# Shaping a nanobody interface against an ArnR1-like protein

The target was an ArnR1-like winged helix-turn-helix domain-containing protein from Archaeoglobales.

Target sequence: MPKKEKKSVLDYLDSYALQIMKPLKNGETTYSDLMIKSKLVRSNFNKRLGELLKLKLVRVAYSESKRRPFYSLTPAGKRILELLEEIERVYSEQVGELVNKQ

Starting nanobody, numbered sequentially along its chain: QVQLVESGGGLVQAGGSLRLSCAASGRTSSINVMGWFRQAPGKEREIVGAILIAVGFTYYADSVRGRVTISRDYAQNTVYLQMNSLKPEDTAVYYCAASEDFGGFGDDFEDNVDYWGQGTQVTVSS

This is the structural model for those sequences.
Amino acid sequence: MPKKEKKSVLDYLDSYALQIMKPLKNGETTYSDLMIKSKLVRSNFNKRLGELLKLKLVRVAYSESKRRPFYSLTPAGKRILELLEEIERVYSEQVGELVNKQ
Amino acid sequence: QVQLVESGGGLVQAGGSLRLSCAASGRTSSINVMGWFRQAPGKEREIVGAILIAVGFTYYADSVRGRVTISRDYAQNTVYLQMNSLKPEDTAVYYCAASEDFGGFGDDFEDNVDYWGQGTQVTVSS
Repeated sequence: MPKKEKKSVLDYLDSYALQIMKPLKNGETTYSDLMIKSKLVRSNFNKRLGELLKLKLVRVAYSESKRRPFYSLTPAGKRILELLEEIERVYSEQVGELVNKQ
Repeated sequence: QVQLVESGGGLVQAGGSLRLSCAASGRTSSINVMGWFRQAPGKEREIVGAILIAVGFTYYADSVRGRVTISRDYAQNTVYLQMNSLKPEDTAVYYCAASEDFGGFGDDFEDNVDYWGQGTQVTVSS
């Protein structure tokens, strides 16, 4: 009988994940501000944020100065975001360069 | 649907302790946050605290910080509110709450609650 296939982290790293991770590049933010900056509808935002938290690419902490919880990238999340942005840059430069020469 | 069943309320002396329980049943896999609110007579309902179920992060309101602890029984879909050093000002109806919104803390927490329990009375005598 088929067993549930173990999912790769890559199954969770799409444009929606990027829309959540990019606003966190420069620091922590509140739930509400992150959802606004992500431009995702609430249901997609909650699903993707939950996945990023479970993957430990995003973390939640209580900000004593703001008296509320804040979300931020973990060290792994920061590194993975850099790699995802590099993928996008390479595609744009390599494919865009080829199209422009045609 | 999700149903929330509270237990553990009652009468307790000032300085005492009480533990409330909230068991969730039904389609609980969609629940990401559980927490507690309270409402004293003639007052606005206020958050006591919450827990993000899957990761165990807890949040507590200033009025109870240091006196309460929220914990979970992972296997039973149950969260607890342990209250210590109780004061007469803690007298209220305590409500369990659950949200499908994963980050239901912060600015909009009460507005993100999807399911409410029936409430349980806690009375702290002087």

Nothing reported here was measured; every structure and every effect on binding is a prediction.

## The CDR2 and CDR3 loops

The first round introduced Asp108→Tyr into the binder's CDR3, and predicted binding was weaker. Asp108 had formed a hydrogen bond with target Ser32, whereas the tyrosine variant could not be placed reliably on the target. A bulky, neutral ring may have been a poor replacement for a small acid at this position. The starting sequence remained the working design.

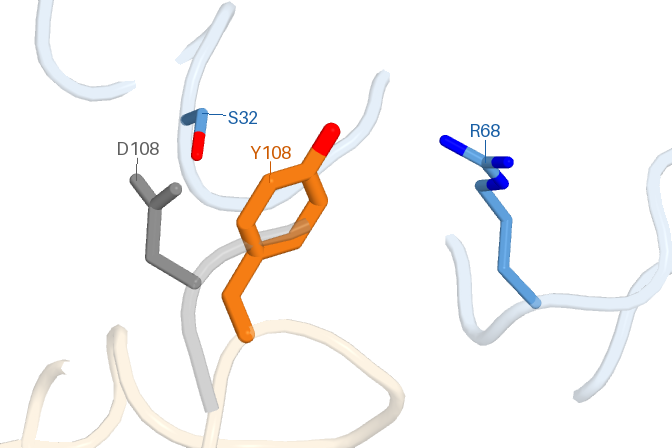
Asp108→Tyr is laid onto the earlier design's pose near target Ser32 and Arg68, with the old side chain in gray, the new one in orange and target residues in blue. Only one of the repeated predictions is pictured each time, with dashes for its possible hydrogen bonds; only those that persist from model to model count as bonds in the text.

Round 2 paired Leu52→Ile in CDR2 with Asp108→Glu in CDR3, and the variant ranked higher. Leu52 had only grazed target Val60 and Tyr71, while isoleucine rested against Val60. The longer acid at position 108 exchanged the hydrogen bond to target Ser32 for a salt bridge with target Arg68, and binder Phe102 gained contact with target Leu49. Either substitution could have been responsible, and both entered the working design.

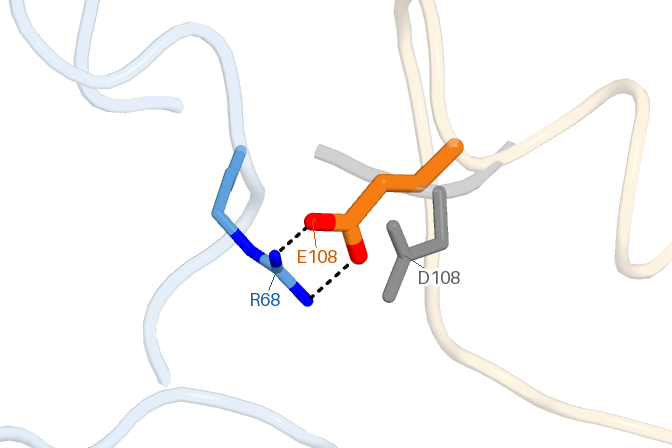
Asp108→Glu is shown beside target Arg68, with the old binder laid onto the new pose.

In round 3, Gly103→Ala in CDR3 was predicted to weaken binding. Glycine had lain at the fringe of target Tyr31, Pro69 and Tyr71, and the added methyl group pressed against Tyr31. The closer contact brought no overall benefit, perhaps because the loop needed either the space or the backbone freedom that glycine provides.

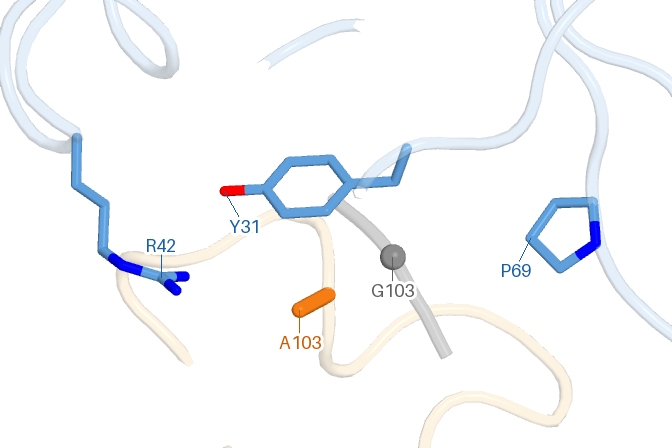
Gly103→Ala is shown with target Tyr31, Arg42 and Pro69.

The CDR2 substitution Phe57→Tyr came out behind in the prediction in round 4. Phenylalanine had lain across Val60, Ala61 and Tyr62 on a target strand. Tyrosine made a hydrogen bond to the backbone of Tyr62 but retained its packing only against Val60. The polar bond apparently did not repay the lost nonpolar contact, and Phe57 stayed.

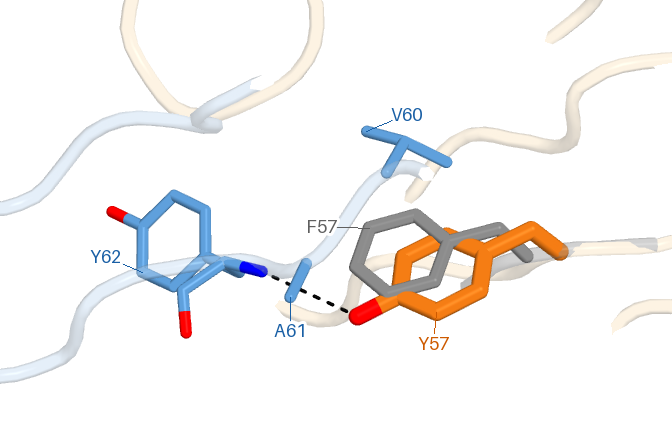
Phe57→Tyr appears alongside target Val60, Ala61 and Tyr62.

Round 5 tested Asp101→Ser in CDR3, which left predicted binding essentially unchanged. Aspartate had made hydrogen bonds to target Tyr31 and Asn46, leaned on Tyr31 and Arg42, and formed a salt bridge with Arg42. Serine kept only the bond to Tyr31. Backbone hydrogen bonds linking binder Glu100 to target Asn46 and binder Phe102 to target Tyr71 also disappeared. Asp101 was retained, although the result suggested that its interactions were worth little on balance.

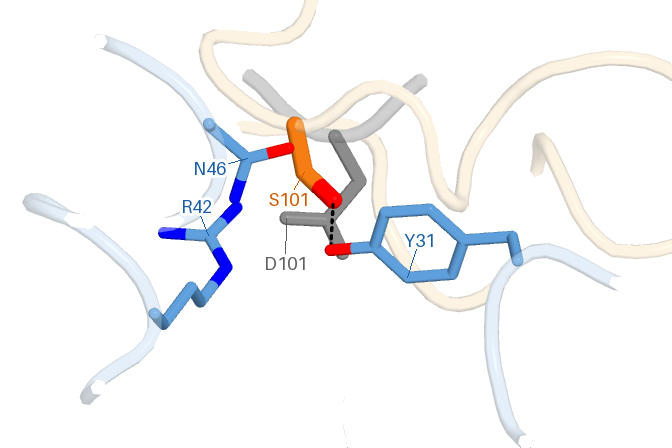
Asp101→Ser is drawn among target Tyr31, Arg42 and Asn46.

Val55→Thr in CDR2 and Glu100→Gln in CDR3 were combined in round 6, and the pair underperformed in silico. Val55 had contacted Leu53 on a target helix, and Glu100 had shared a backbone hydrogen bond with target Asn46. The variant's modelled position was too uncertain to interpret. Both substitutions roughly preserved shape, so the added hydroxyl or the lost charge could have been at fault.

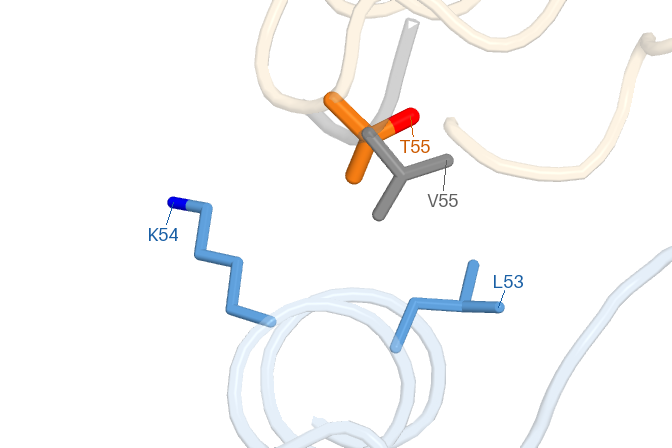
Val55→Thr is shown near target Leu53 and Lys54.

Round 7 made the single substitution Val55→Ala, which ranked lower than the working design. Where valine had sat against target Leu53, alanine merely brushed Leu53 and Val60. A salt bridge between binder Asp114 and target Arg42 was lost as well. Consistent with the previous round, this position seemed to need a nonpolar side chain large enough to reach the helix.

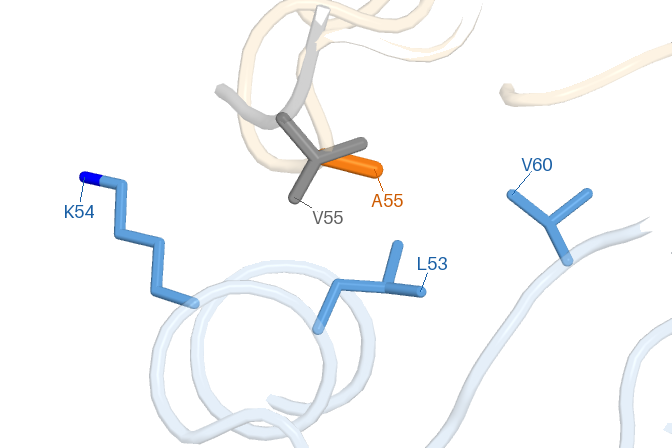
Val55→Ala appears with target Leu53, Lys54 and Val60.

## The centre of CDR3

In round 8, a variant carrying Phe102→Leu and Phe105→Gly had weaker predicted binding. Phe102 had nestled among target Tyr31, Asn46, Leu49, Gly50 and Leu53. Leucine kept all but Gly50, preserved the backbone hydrogen bond to target Tyr71 and added one to Asn46, while binder Glu100 lost its own to Asn46. Phe105 had covered target Tyr62 and Pro69, but glycine only skimmed Arg67, Arg68 and Pro69. Reduced hydrophobic surface at either position could account for the result, and neither substitution was kept.

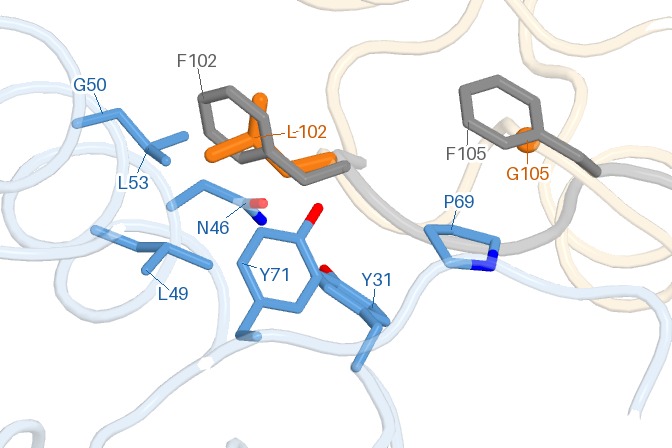
Phe102→Leu and Phe105→Gly are shown with target Tyr31, Asn46, Leu49, Gly50, Leu53, Pro69 and Tyr71.

With Asp101→Gly, the round 9 variant outperformed the working design in silico. Glycine gave up the aspartate's hydrogen bonds and salt bridge, leaving only faint contact with target Tyr31, Arg42 and Asn46. Elsewhere, binder Phe102 came to rest against target Tyr71, and binder Asp107 formed a salt bridge with target Arg67. A more flexible backbone may have let the neighbouring ring seat itself more fully. Gly101 was carried forward.

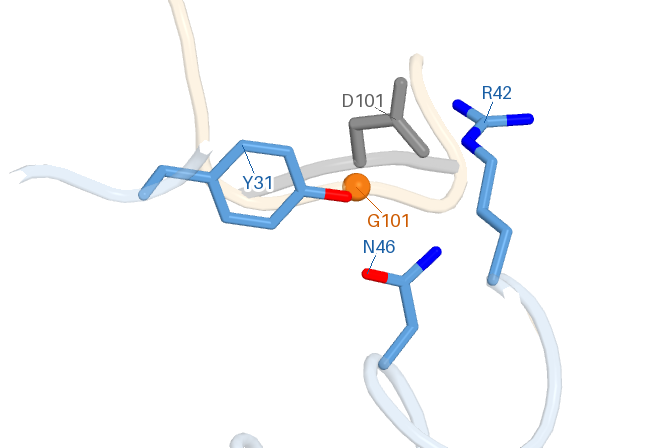
Asp101→Gly is drawn beside target Tyr31, Arg42 and Asn46.

Round 10 introduced Phe102→Gly, and predicted binding was far weaker. The ring had engaged target Tyr31, Asn46, Leu49, Gly50, Leu53 and Tyr71, and without it no dependable arrangement of the complex emerged. Phe102 therefore appeared to be a principal hydrophobic anchor, probably using the room that target Gly50 leaves on the helix surface.

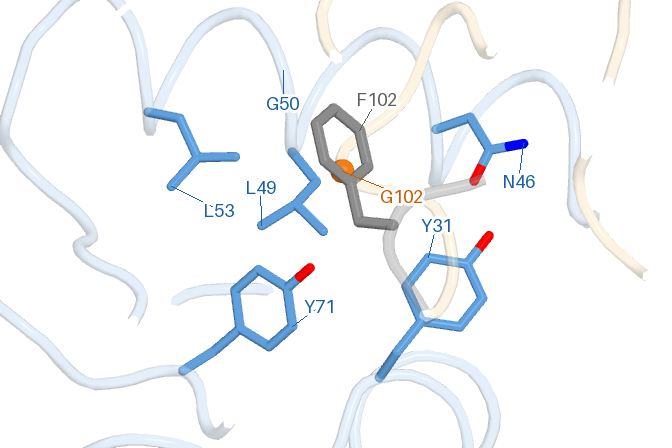
Phe102→Gly appears amid target Tyr31, Asn46, Leu49, Gly50, Leu53 and Tyr71.

Phe105→Leu, in round 11, came out far ahead in the prediction. In the working design, Phe105 had been lying against target Pro69 alone, whereas leucine reached both Pro69 and Tyr62. Binder Glu108 traded its salt bridge with target Arg68 for packing and a hydrogen bond with Tyr62, and binder Glu100 gained a salt bridge with target Arg42. The smaller, nonplanar side chain probably fitted the target strands better and allowed the surrounding loop to settle. Leu105 joined the working design.

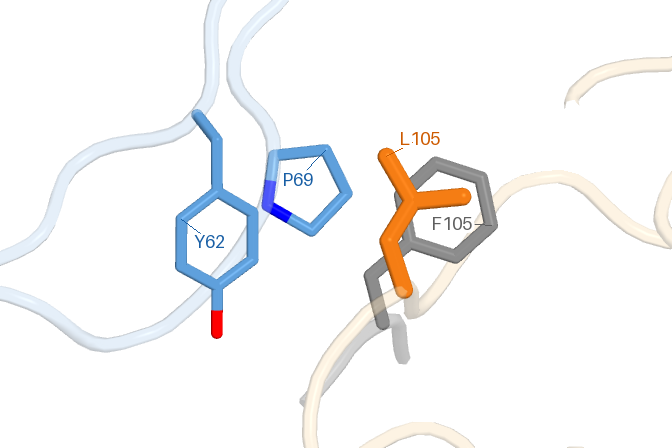
Phe105→Leu is shown with target Tyr62 and Pro69.

## Contacts across the target's helices and strands

Round 12 combined Ile52→Val and Ala54→Leu in CDR2, and the variant ranked far lower. Ile52 had contacted target Val60, and Ala54 had sat against target Lys54. The new complex could not be modelled with confidence. Valine may have been too short, or leucine too bulky beside the helix, but the paired substitutions left the cause open.

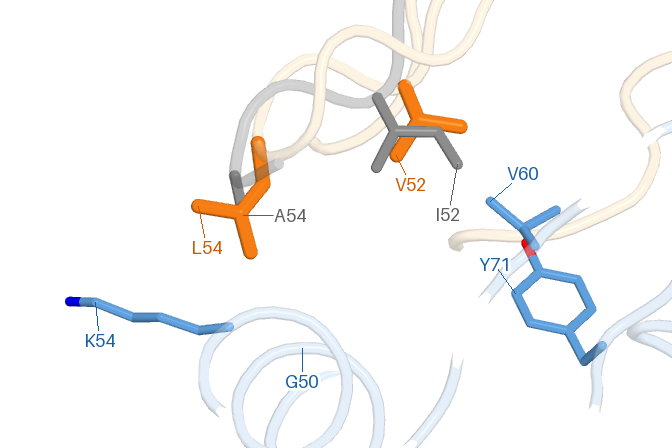
Ala54→Leu and Ile52→Val are drawn with target Gly50, Lys54, Val60 and Tyr71.

In round 13, Gly101→Ala in CDR3 was predicted to weaken binding greatly. Alanine pressed on target Tyr31, which glycine had scarcely reached. Meanwhile, binder Phe102 lost its packing against target Tyr71, binder Glu100 its salt bridge with target Arg42, and binder Glu108 its hydrogen bond to target Tyr62. New salt bridges from binder Asp62 and Glu108 to target Arg67 and Arg68, respectively, did not compensate. Taken with the aspartate and serine results, this suggested that even a small side chain here hindered the loop's best fit.

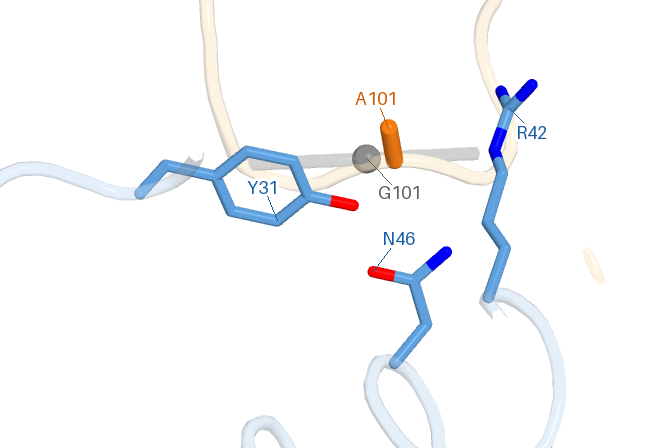
Gly101→Ala appears next to target Tyr31, Arg42 and Asn46.

The CDR3 substitution Leu105→Ile underperformed by a wide margin in silico in round 14. Isoleucine held on to target Pro69 but lost Tyr62. Binder Glu108 also lost its packing and hydrogen bond with Tyr62, and the salt bridge from binder Glu100 to target Arg42 disappeared. Because leucine and isoleucine are isomers, shape was the likely cause: isoleucine branches closer to the backbone and presents less bulk at its tip.

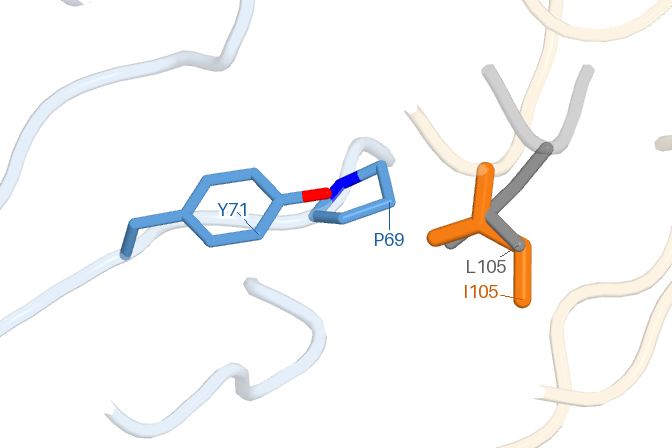
Leu105→Ile is shown with target Pro69 and Tyr71, with the old binder laid onto the new pose.

Round 15 tested Gly103→Arg in CDR3, and predicted binding was much weaker. In place of glycine's marginal contact with target Tyr31 and Pro69, arginine lay against Tyr31 and made a hydrogen bond to target Ser32. Binder Glu108 left target Tyr62 for a salt bridge with Arg68, and binder Glu100 lost its pairing with target Arg42. As with alanine in round 3, added contact with Tyr31 accompanied a poorer result, implying that the loop was best served by having no side chain here.

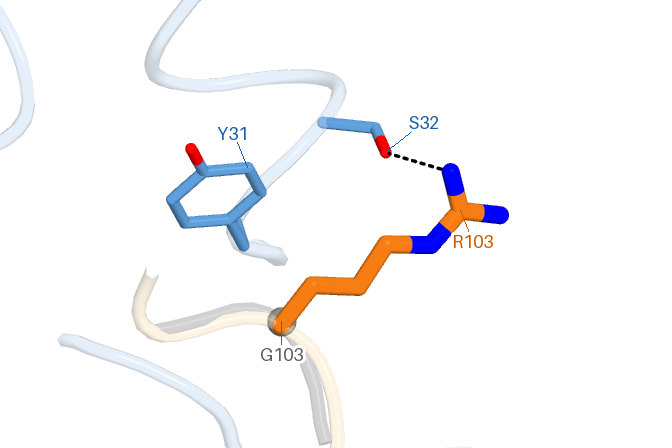
Gly103→Arg is drawn beside target Tyr31 and Ser32.

Phe57→Tyr in CDR2 and Phe102→Trp in CDR3 together came out far behind in the prediction in round 16. Phe57 had spanned target Val60 to Tyr62, and Phe102 had filled the site around target Gly50. The variant had no trustworthy modelled placement. Tyr57 had already been unfavourable alone, so although the larger indole may have overfilled its site, its share of the loss was unknown.

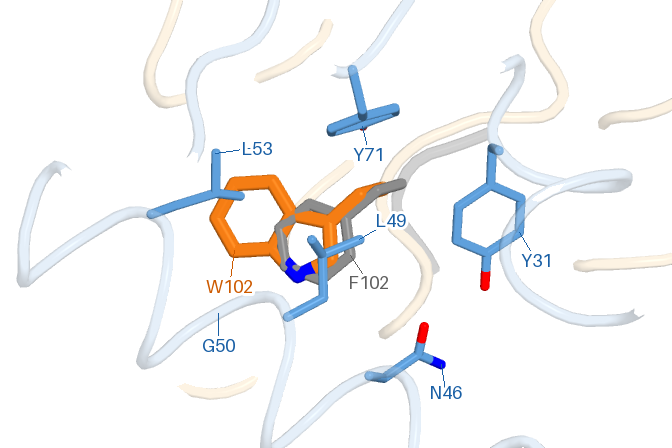
Phe102→Trp appears among target Tyr31, Asn46, Leu49, Gly50, Leu53 and Tyr71.

In round 17, Tyr59→Ser in CDR2 ranked far lower. The binder's tyrosine had rested on target Tyr62, which serine hardly reached. Binder Leu105 also lost its packing against Tyr62, binder Phe102 its packing against target Tyr71, and binder Glu100 its salt bridge with target Arg42. A new salt bridge from framework Asp62 to target Arg67 did not offset these losses. The Tyr59 ring thus seemed to support the fit of CDR3 as well as its own contact.

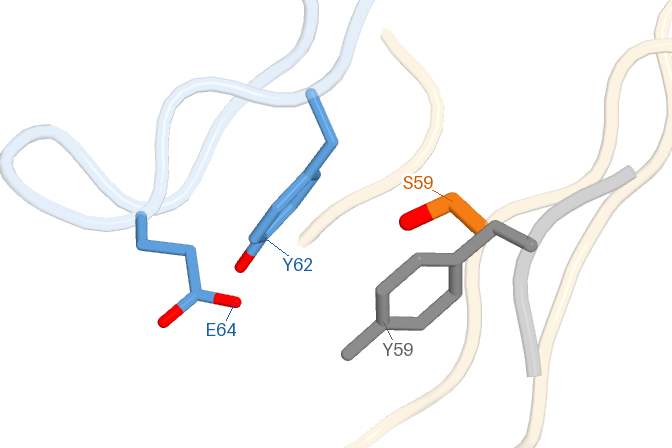
Tyr59→Ser is shown near target Tyr62 and Glu64.

## The interface as a whole

The best design was that of round 11, which carried Leu52→Ile, Asp101→Gly, Phe105→Leu and Asp108→Glu. Its predicted binding was far stronger than that of the starting nanobody, and its interface was modelled with confidence.

Final sequence: QVQLVESGGGLVQAGGSLRLSCAASGRTSSINVMGWFRQAPGKEREIVGAIIIAVGFTYYADSVRGRVTISRDYAQNTVYLQMNSLKPEDTAVYYCAASEGFGGLGDEFEDNVDYWGQGTQVTVSS

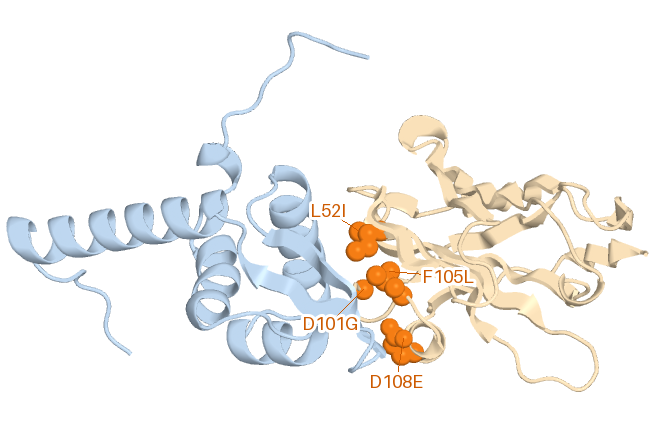
The whole final complex is shown with the target in pale blue, the binder in pale orange and the side chains that differ from the start as orange spheres.

The predictions favoured a hydrophobic core in CDR3, with Phe102 seated among target Tyr31, Tyr71 and the helix surface from Asn46 to Leu53, and Leu105 spanning target Tyr62 and Pro69. Glycine was preferred on both sides of Phe102, at positions 101 and 103. In CDR2, they favoured the aromatic rings of Phe57 and Tyr59 along the target strand from Val60 to Tyr62, and the nonpolar Val55 against target Leu53. Binder Ile52 and Ala54 completed this surface, although neither was tested alone.

Around the core, the best model placed binder Glu100 and Asp114 against target Arg42, binder Glu108 against target Tyr62 and Arg68, and framework Arg65 against target Glu64. The individual worth of these polar contacts was not isolated.

The predictions argued against removing the binder's rings at 59 or 102, adding side chains at 101 or 103, shortening Val55, and placing tyrosine at 57 or 108 or isoleucine at 105. Extra hydrogen bonds and salt bridges were a poor guide to rank, and the favoured designs were those that kept the hydrophobic side chains well seated.